The target is a DUF4625 domain-containing protein from Verrucomicrobiota, and the sequence shown may be just one domain of it. Its site consists mostly of strand residues, with a few in loops, and mixes hydrophobic side chains with polar and charged ones.

Target sequence: MELLVATLCDTAVENQGKLNVLGAFDAIVAPTFPAGFAFNLALRFSFTAADHGSHKFSILLVDESEAPTDTQQEEADLQVNMPEGTPGFSTQNQIIPLQGSVAKPGFYHFAIRYDGKVLARVPLRVVNQADLAQKA

Starting minibinder, 73 residues: GYRVTVKPDIPEEEKDELIEEEYEEAGELLKKFLAENPERYEALDGKEFKFNVLSQPGDKMIRLDYIVTVEKV

Predicted structure:
């Protein structure tokens, strides 16, 4: 299985068989710390018949050193219905709400993990609002 | 209430009839989302900001950029 889309966003909508990701981003600005966040992760998976069945994946926020943060890990299920002999590929979208906090500014990423492997690293830069005011 | 504006920000080299139709469709979704969630953008207080939509009308993802405002009235 592969990830075709992995991005943070304000929201995502499936409309008439297409995915719309509204407000995709890789950075947030916070006035105070610890900084709370609440946004969405938009994912699009691609499957073949080899992926038929039930799967679990997890999402973990890690810091620049790949160390886990205090943000709780998210888990989600995938059901793939591609019986033996099914040709080609199929896709599924997942829109996952993410909530948590970070103790300090920095470079983070969400690690999307499946079967002991990291499928994708979705960047999140956290900026202290005070640092932007100095540049103005 | 809130006043929401959504304006396509299409690069001139990318303008054509098909891309303009994509901007119009996604722009309506964006305007609806902003109108339904105005508190989320309250700190902007009518200032213009850039907002994107990643849209997959076929087998590839395209980026649609907008200039938006959300103002409490």
């Amino acid at each position: 299985m592969e990830l075709l889309v992995a991005t943070l966003c304000d929201t995502a909508v499936e409309n008439q068989g297409k995915l719309n990701v509204l407000g995709a981003f890789d950075a947030i600005v916070a006035p105070t710390f610890p900084a709370g966040f609440a946004f969405n992760l938009a994912l699009r998976f691609s499957f073949t018949a080899a992926d038929h069945g039930s799967h679990k994946f997890s999402i973990l926020l890690v810091d620049e050193s790949e160390a886990p943060t205090d943000t709780q890990q998210e888990e989600a299920d995938l059901q793939v219905n591609m019986p033996e002999g099914t040709p080609g590929f199929s896709t599924q979208n997942q829109i996952i709400p993410l909530q948590g906090s970070v103790a300090k500014p920095g470079f983070y990423h969400f690690a999307i993990r499946y079967d002991g492997k990291v499928l994708a690293r979705v960047p999140l830069r956290v900026v202290n609002q005070a640092d932007l005011a100095q540049k103005a | 209430g809130y006043r929401v504006t959504v304006k396509p920000d299409i690069p001139e080299e990318e303008k054509d009839e098909l891309i303009e139709e994509e901007y119009e469709e996604a722009g309506e979704l964006l305007k609806k989302f902003l109108a339904e969630n105005p508190e989320r953008y309250e700190a902007l207080d009518g200032k213009e900001f850039k907002f994107n939509v990643l849209s997959q009308p076929g087998d590839k993802m395209i980026r649609l950029d907008y200039i938006v405002t959300v103002e409490k009235v």

All structures and binding effects described here were computed, not measured in a laboratory. Every substitution was made in the binder, and each candidate was compared with the working design, the best one up to that point.

## Candidate 1: L54->I

Binder L54, in the second strand, paired its backbone with target V21 and rested against V21 and A24. According to the prediction, L54->I bound worse than the starting design. Isoleucine kept the backbone bond and the A24 contact but lost the packing against V21, perhaps because it branches closer to the backbone.

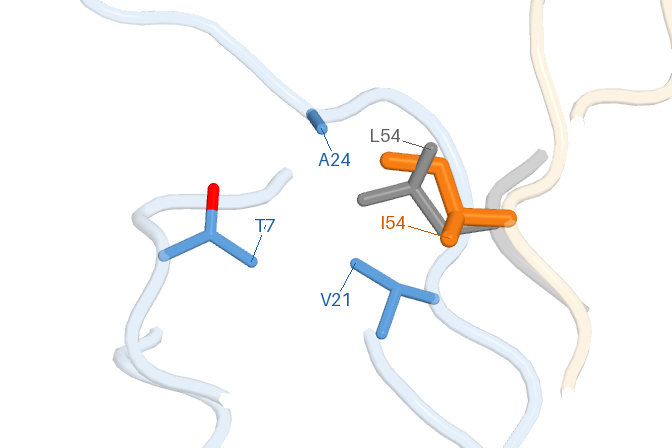
L54->I beside target T7, V21 and A24, with the old side chain gray, the new one orange and target residues blue. The close-ups each come from a single predicted structure, whose polar contacts are dashed; the text counts only contacts that most of the models share.

## Candidate 2: N52->D/V53->Q

In the same strand, N52 hydrogen-bonded to the backbones of target G23 and A24, while V53 touched target L22. My read on N52->D/V53->Q was a large loss in predicted affinity. No reliable complex emerged. Aspartate lacks asparagine's hydrogen-bond donor, and glutamine is a polar partner for leucine, so either could have been responsible.

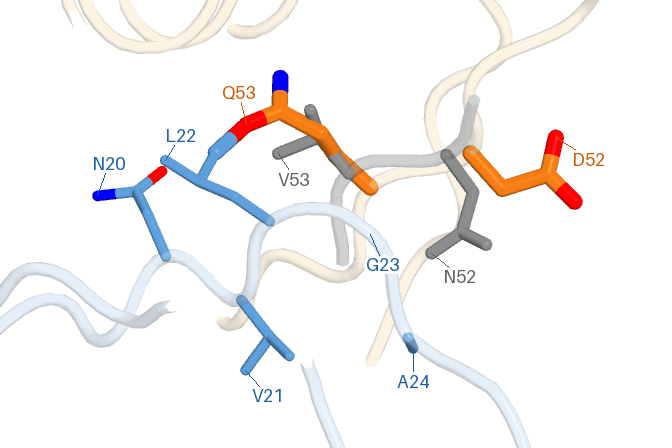
N52->D/V53->Q near target L22, G23 and A24.

## Candidate 3: V53->A/L54->F

V53 and L54 together covered target V21, L22 and A24. With V53->A/L54->F, the modelled binder appeared to bind less tightly. Its placement was uncertain. Shrinking one hydrophobic side chain while enlarging its neighbor may have spoiled the strand's fit.

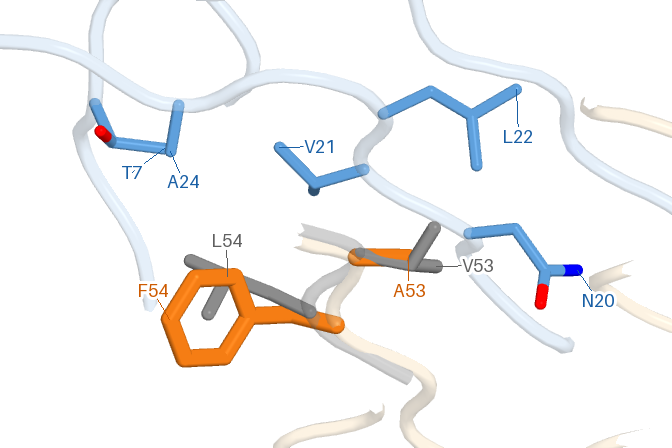
V53->A/L54->F with target V21, L22 and A24.

## Candidate 4: N52->T/M61->V

N52 lay along target G23 and A24, and M61, in the third strand, reached target V5. Benchmarked against the working design, N52->T/M61->V ranked far lower for predicted binding. The complex could not be modelled convincingly. Both replacements are shorter and might have fallen short of their partners, but their effects were not separated here.

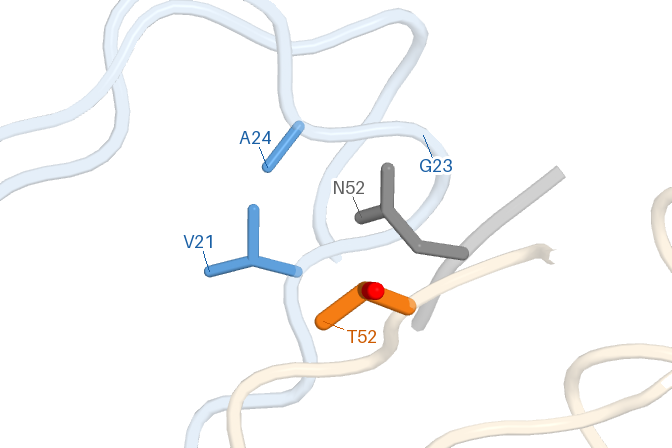
N52->T near target V21, G23 and A24.

## Candidate 5: F33->Y/F51->W

F33, in the first helix, contacted target D10, T11 and L22, and F51, in the second strand, met D10, L22 and G23. When F33->Y/F51->W was made, computed binding went down sharply. No dependable binding mode remained. An added hydroxyl, a larger ring or both may have crowded the space around target L22.

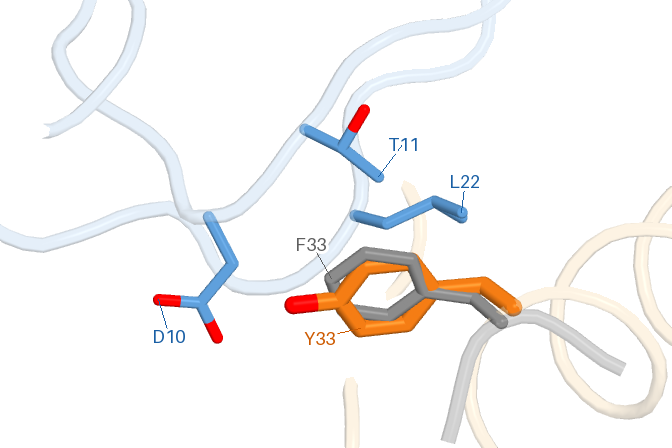
F33->Y beside target D10, T11 and L22.

## Candidate 6: Y41->N

Y41, in a binder loop, hydrogen-bonded to target D10. After Y41->N, the complex was expected to form much less readily. The binder had no trustworthy position on the target. Asparagine can also donate a hydrogen bond, but it probably could not match tyrosine's reach.

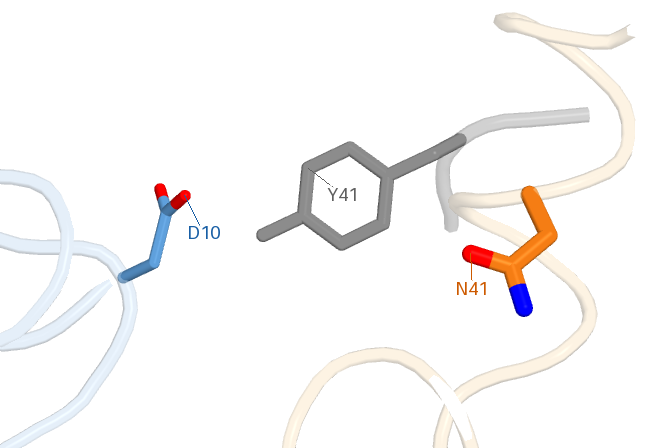
Y41->N and target D10, with the variant laid onto the earlier design's pose.

## Candidate 7: F51->A

The F51 ring lay against target D10, L22 and G23. The prediction had F51->A binding far worse than the working design, with no clear docking arrangement. Removing the ring likely left a hollow at the interface and may also have loosened the binder's own core.

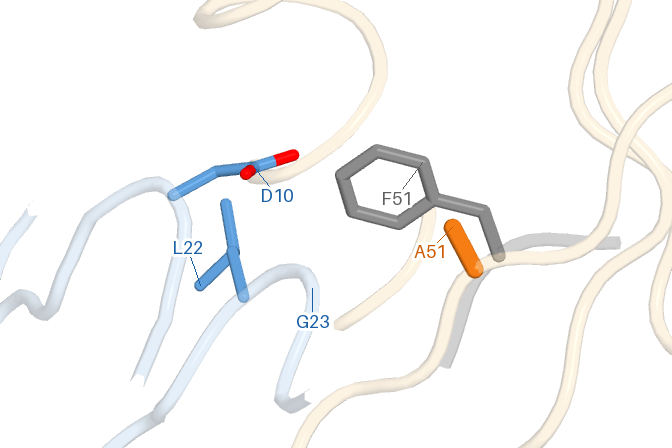
F51->A overlaid on the earlier design's pose, with target D10, L22 and G23.

## Candidate 8: L54->K

L54 supplied nonpolar contact with target V21 and A24. I read L54->K as a steep drop in predicted affinity. The model settled on no credible complex. A long, charged side chain was presumably a poor match for this small hydrophobic patch.

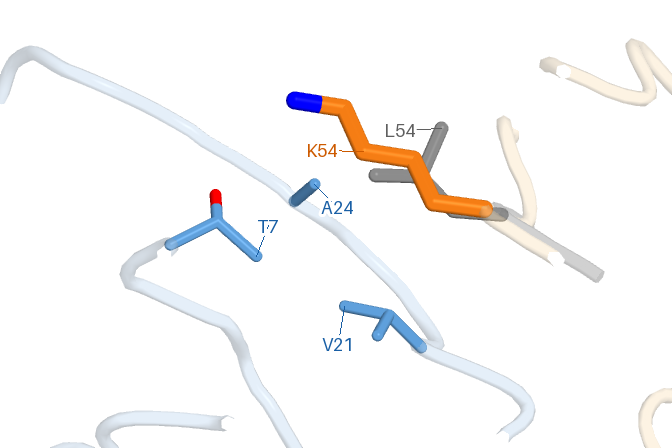
L54->K near target T7, V21 and A24.

## Candidate 9: E25->Q/Y41->Q

E25, in the first helix, formed a salt bridge with target K18, and Y41 bonded to target D10. With E25->Q/Y41->Q, the binder appeared in the model to bind far less tightly, and its orientation was unresolved. Losing tyrosine might have sufficed, as in candidate 6, so the cost of neutralizing E25 stayed unknown.

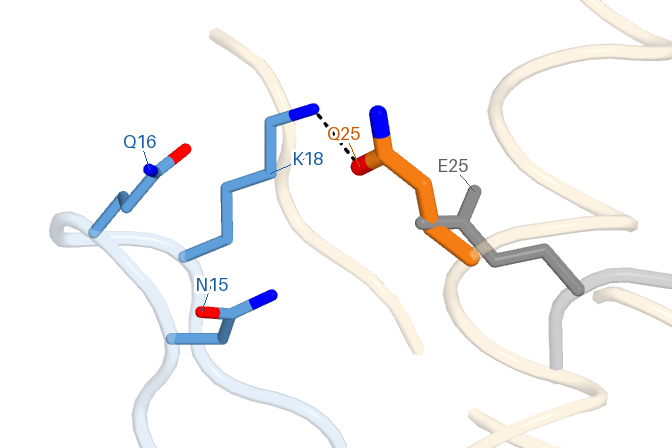
E25->Q with target N15, Q16 and K18.

## Candidate 10: S55->R

S55, in the second strand, hydrogen-bonded to target N20. Set against the working design, S55->R ranked higher for predicted binding and was carried forward. Arginine kept a hydrogen bond to N20, although it brought a positive charge close to target K18. Its longer, flexible side chain may have served N20 better, but the contacts did not clearly explain the gain.

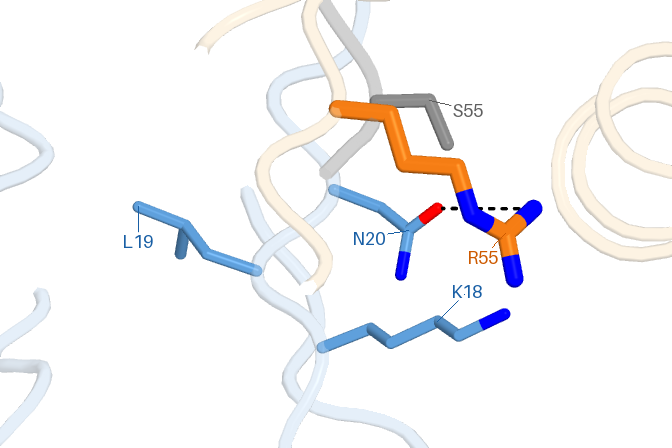
S55->R alongside target K18, L19 and N20.

## Candidate 11: E22->M/F33->K

Binder E22, in the first helix, had bridged to target K18 at the start but had no steady contact in the new working design. F33 still met target D10, T11 and L22. Making E22->M/F33->K sent computed binding far down, leaving no reliable complex. Loss of the ring seemed the likelier cause, even though lysine might have paired with D10, but neither substitution was tested alone.

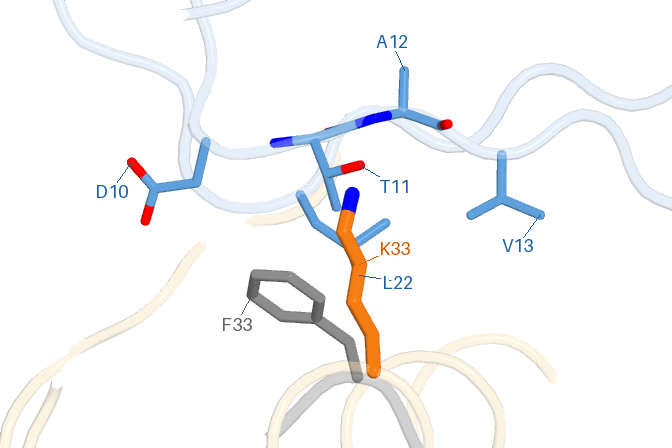
F33->K laid onto the earlier design's pose, near target D10, T11 and L22.

## Candidate 12: L54->F

L54 still sat against target V21 and A24. With L54->F on its own, the complex was predicted to form far less readily. Its geometry was left in doubt. Phenylalanine is hydrophobic too, so its bulk and rigid shape were the probable trouble.

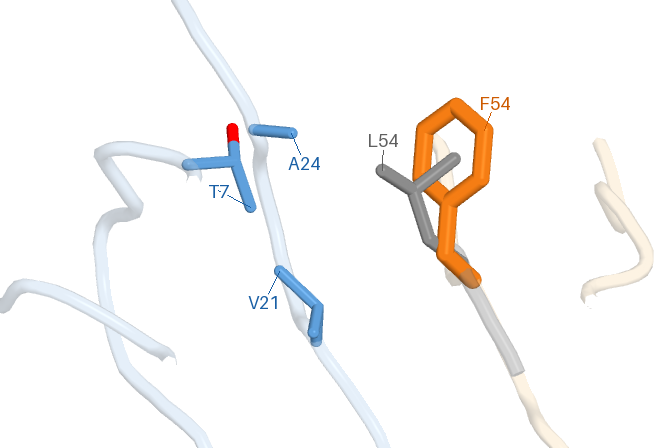
L54->F next to target T7, V21 and A24.

## Candidate 13: N52->T

N52 touched target G23 and A24 and hydrogen-bonded to both backbones. According to the calculation, N52->T bound far worse than the working design. No convincing fit was found. Threonine probably could not reproduce the amide's bond to A24, and here the loss needed no help from the M61 substitution of candidate 4.

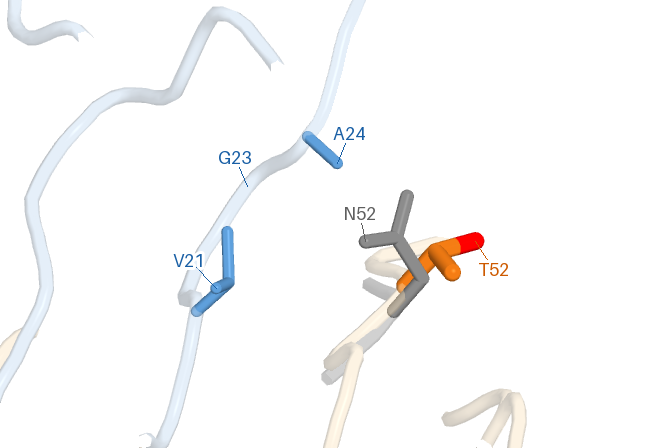
N52->T beside target V21, G23 and A24.

## Candidate 14: F33->H

F33 spanned target D10, T11 and L22. My reading of F33->H was a major loss of modelled affinity. The binder could not be placed with any certainty. Histidine kept a ring, but a smaller, more polar one that likely covered L22 poorly.

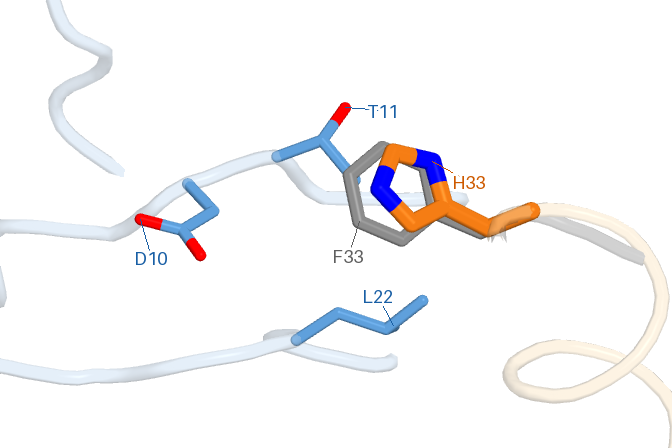
F33->H superimposed on the earlier design's pose, with target D10, T11 and L22.

## Candidate 15: L54->D

L54 combined a backbone bond to target V21 with packing against V21 and A24. With L54->D, the binder was predicted to bind less tightly. Aspartate preserved the backbone bond but lost the packing against both residues. The penalty was milder than for lysine or phenylalanine alone, suggesting that excess length or bulk mattered more here than lost hydrophobic contact.

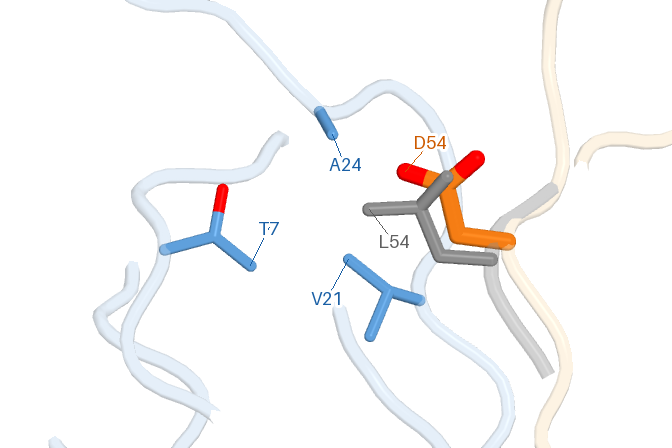
L54->D with target T7, V21 and A24.

## Candidate 16: Q56->K

Q56, in the second strand, paired its backbone with target L19 and leaned against target R44. Compared with the working design, Q56->K ranked far lower for computed binding. It gave no dependable complex. Repulsion between the new lysine and R44 was a plausible cause.

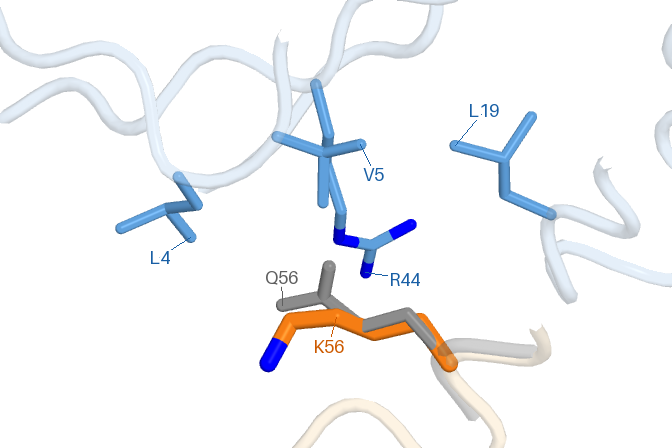
Q56->K among target L4, V5, L19 and R44.

## Candidate 17: A43->S/I62->A

Neither A43, in a loop, nor I62, in the third strand, touched the target steadily. When A43->S/I62->A was made, predicted binding went up, and this became the working design. The new residues made no steady contact either. An effect through the binder's own structure was possible, but the contacts offered no explanation, and neither substitution could be credited alone.

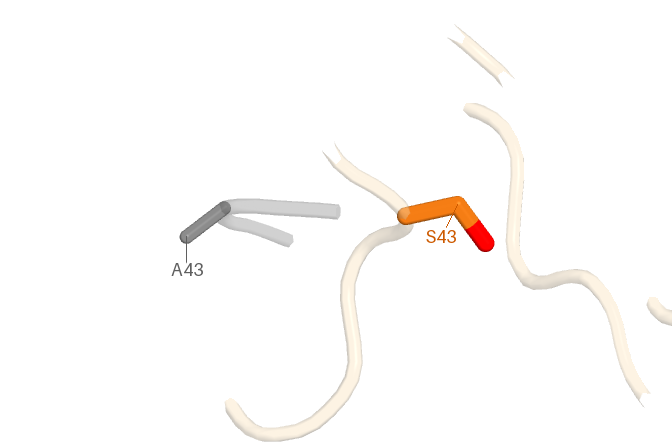
A43->S, with the old binder laid onto the new pose and no target residue close enough to draw.

## Candidate 18: V68->I

V68, in the third strand, had no lasting contact with the target. After V68->I, the complex was expected to form less readily. Isoleucine also stayed clear of the target, but the salt bridge between binder E22 and target K18, present again in the working design, disappeared. The extra methyl group may have nudged the binder's helix.

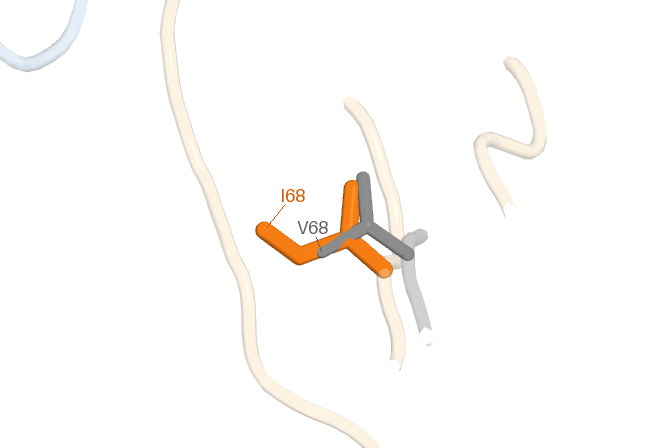
V68->I, with no target residue near enough to be shown.

## Candidate 19: P57->Y

P57, in the second strand, only grazed target K18. The prediction had P57->Y binding better than the working design, and it was kept. Tyrosine made no steady contact itself, but neighboring Q56 gained packing against target K18 and L19 and another hydrogen bond to the L19 backbone. Removing proline's constraint may have let the strand settle closer.

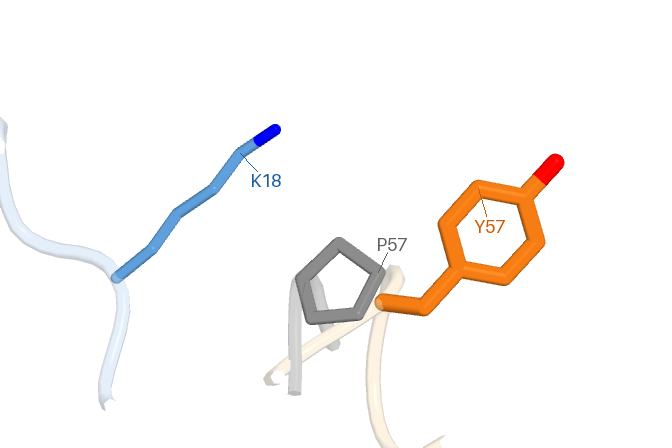
P57->Y near target K18.

## What the predictions favored

The best design overall carried A43->S/S55->R/P57->Y/I62->A. It was predicted to bind far better than the start, with a confidently modelled interface.

Final sequence: GYRVTVKPDIPEEEKDELIEEEYEEAGELLKKFLAENPERYESLDGKEFKFNVLRQYGDKMARLDYIVTVEKV

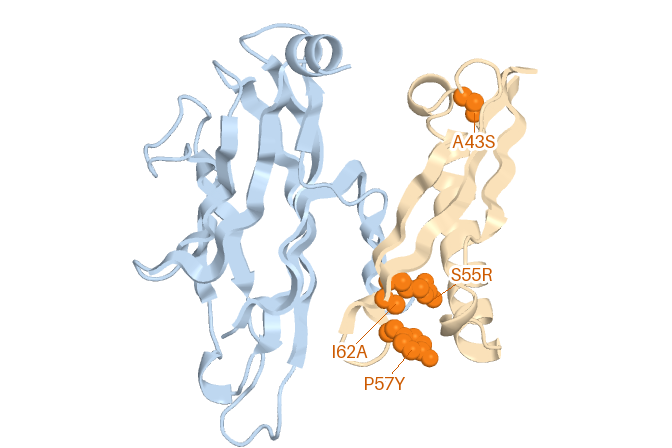
The final complex, with the target pale blue, the binder pale orange and the side chains that differ from the start as orange spheres.

The predictions favored a binder strand paired with the target's backbone, with binder positions 52, 54 and 56 bonding to target G23, V21 and L19. Along it, they preferred asparagine at 52, leucine at 54, arginine over serine at 55, a neutral amide at 56 beside target R44, and tyrosine over proline at 57.

They also favored hydrophobic cover for target L22 from binder F33, F51 and V53, and a tyrosine at 41 to reach target D10. Binder R40 and E22 added salt bridges to target D10 and K18, and binder L29 and M61 added packing, though none of these four was tested alone.

The changes to avoid, on these predictions, were polar replacements for F33, removal of the rings at 41 or 51, threonine at 52, a positive charge at 56, and departures from leucine at 54, especially larger ones. Positions without steady target contact also shifted predicted binding in both directions, so even a conservative substitution there deserved checking.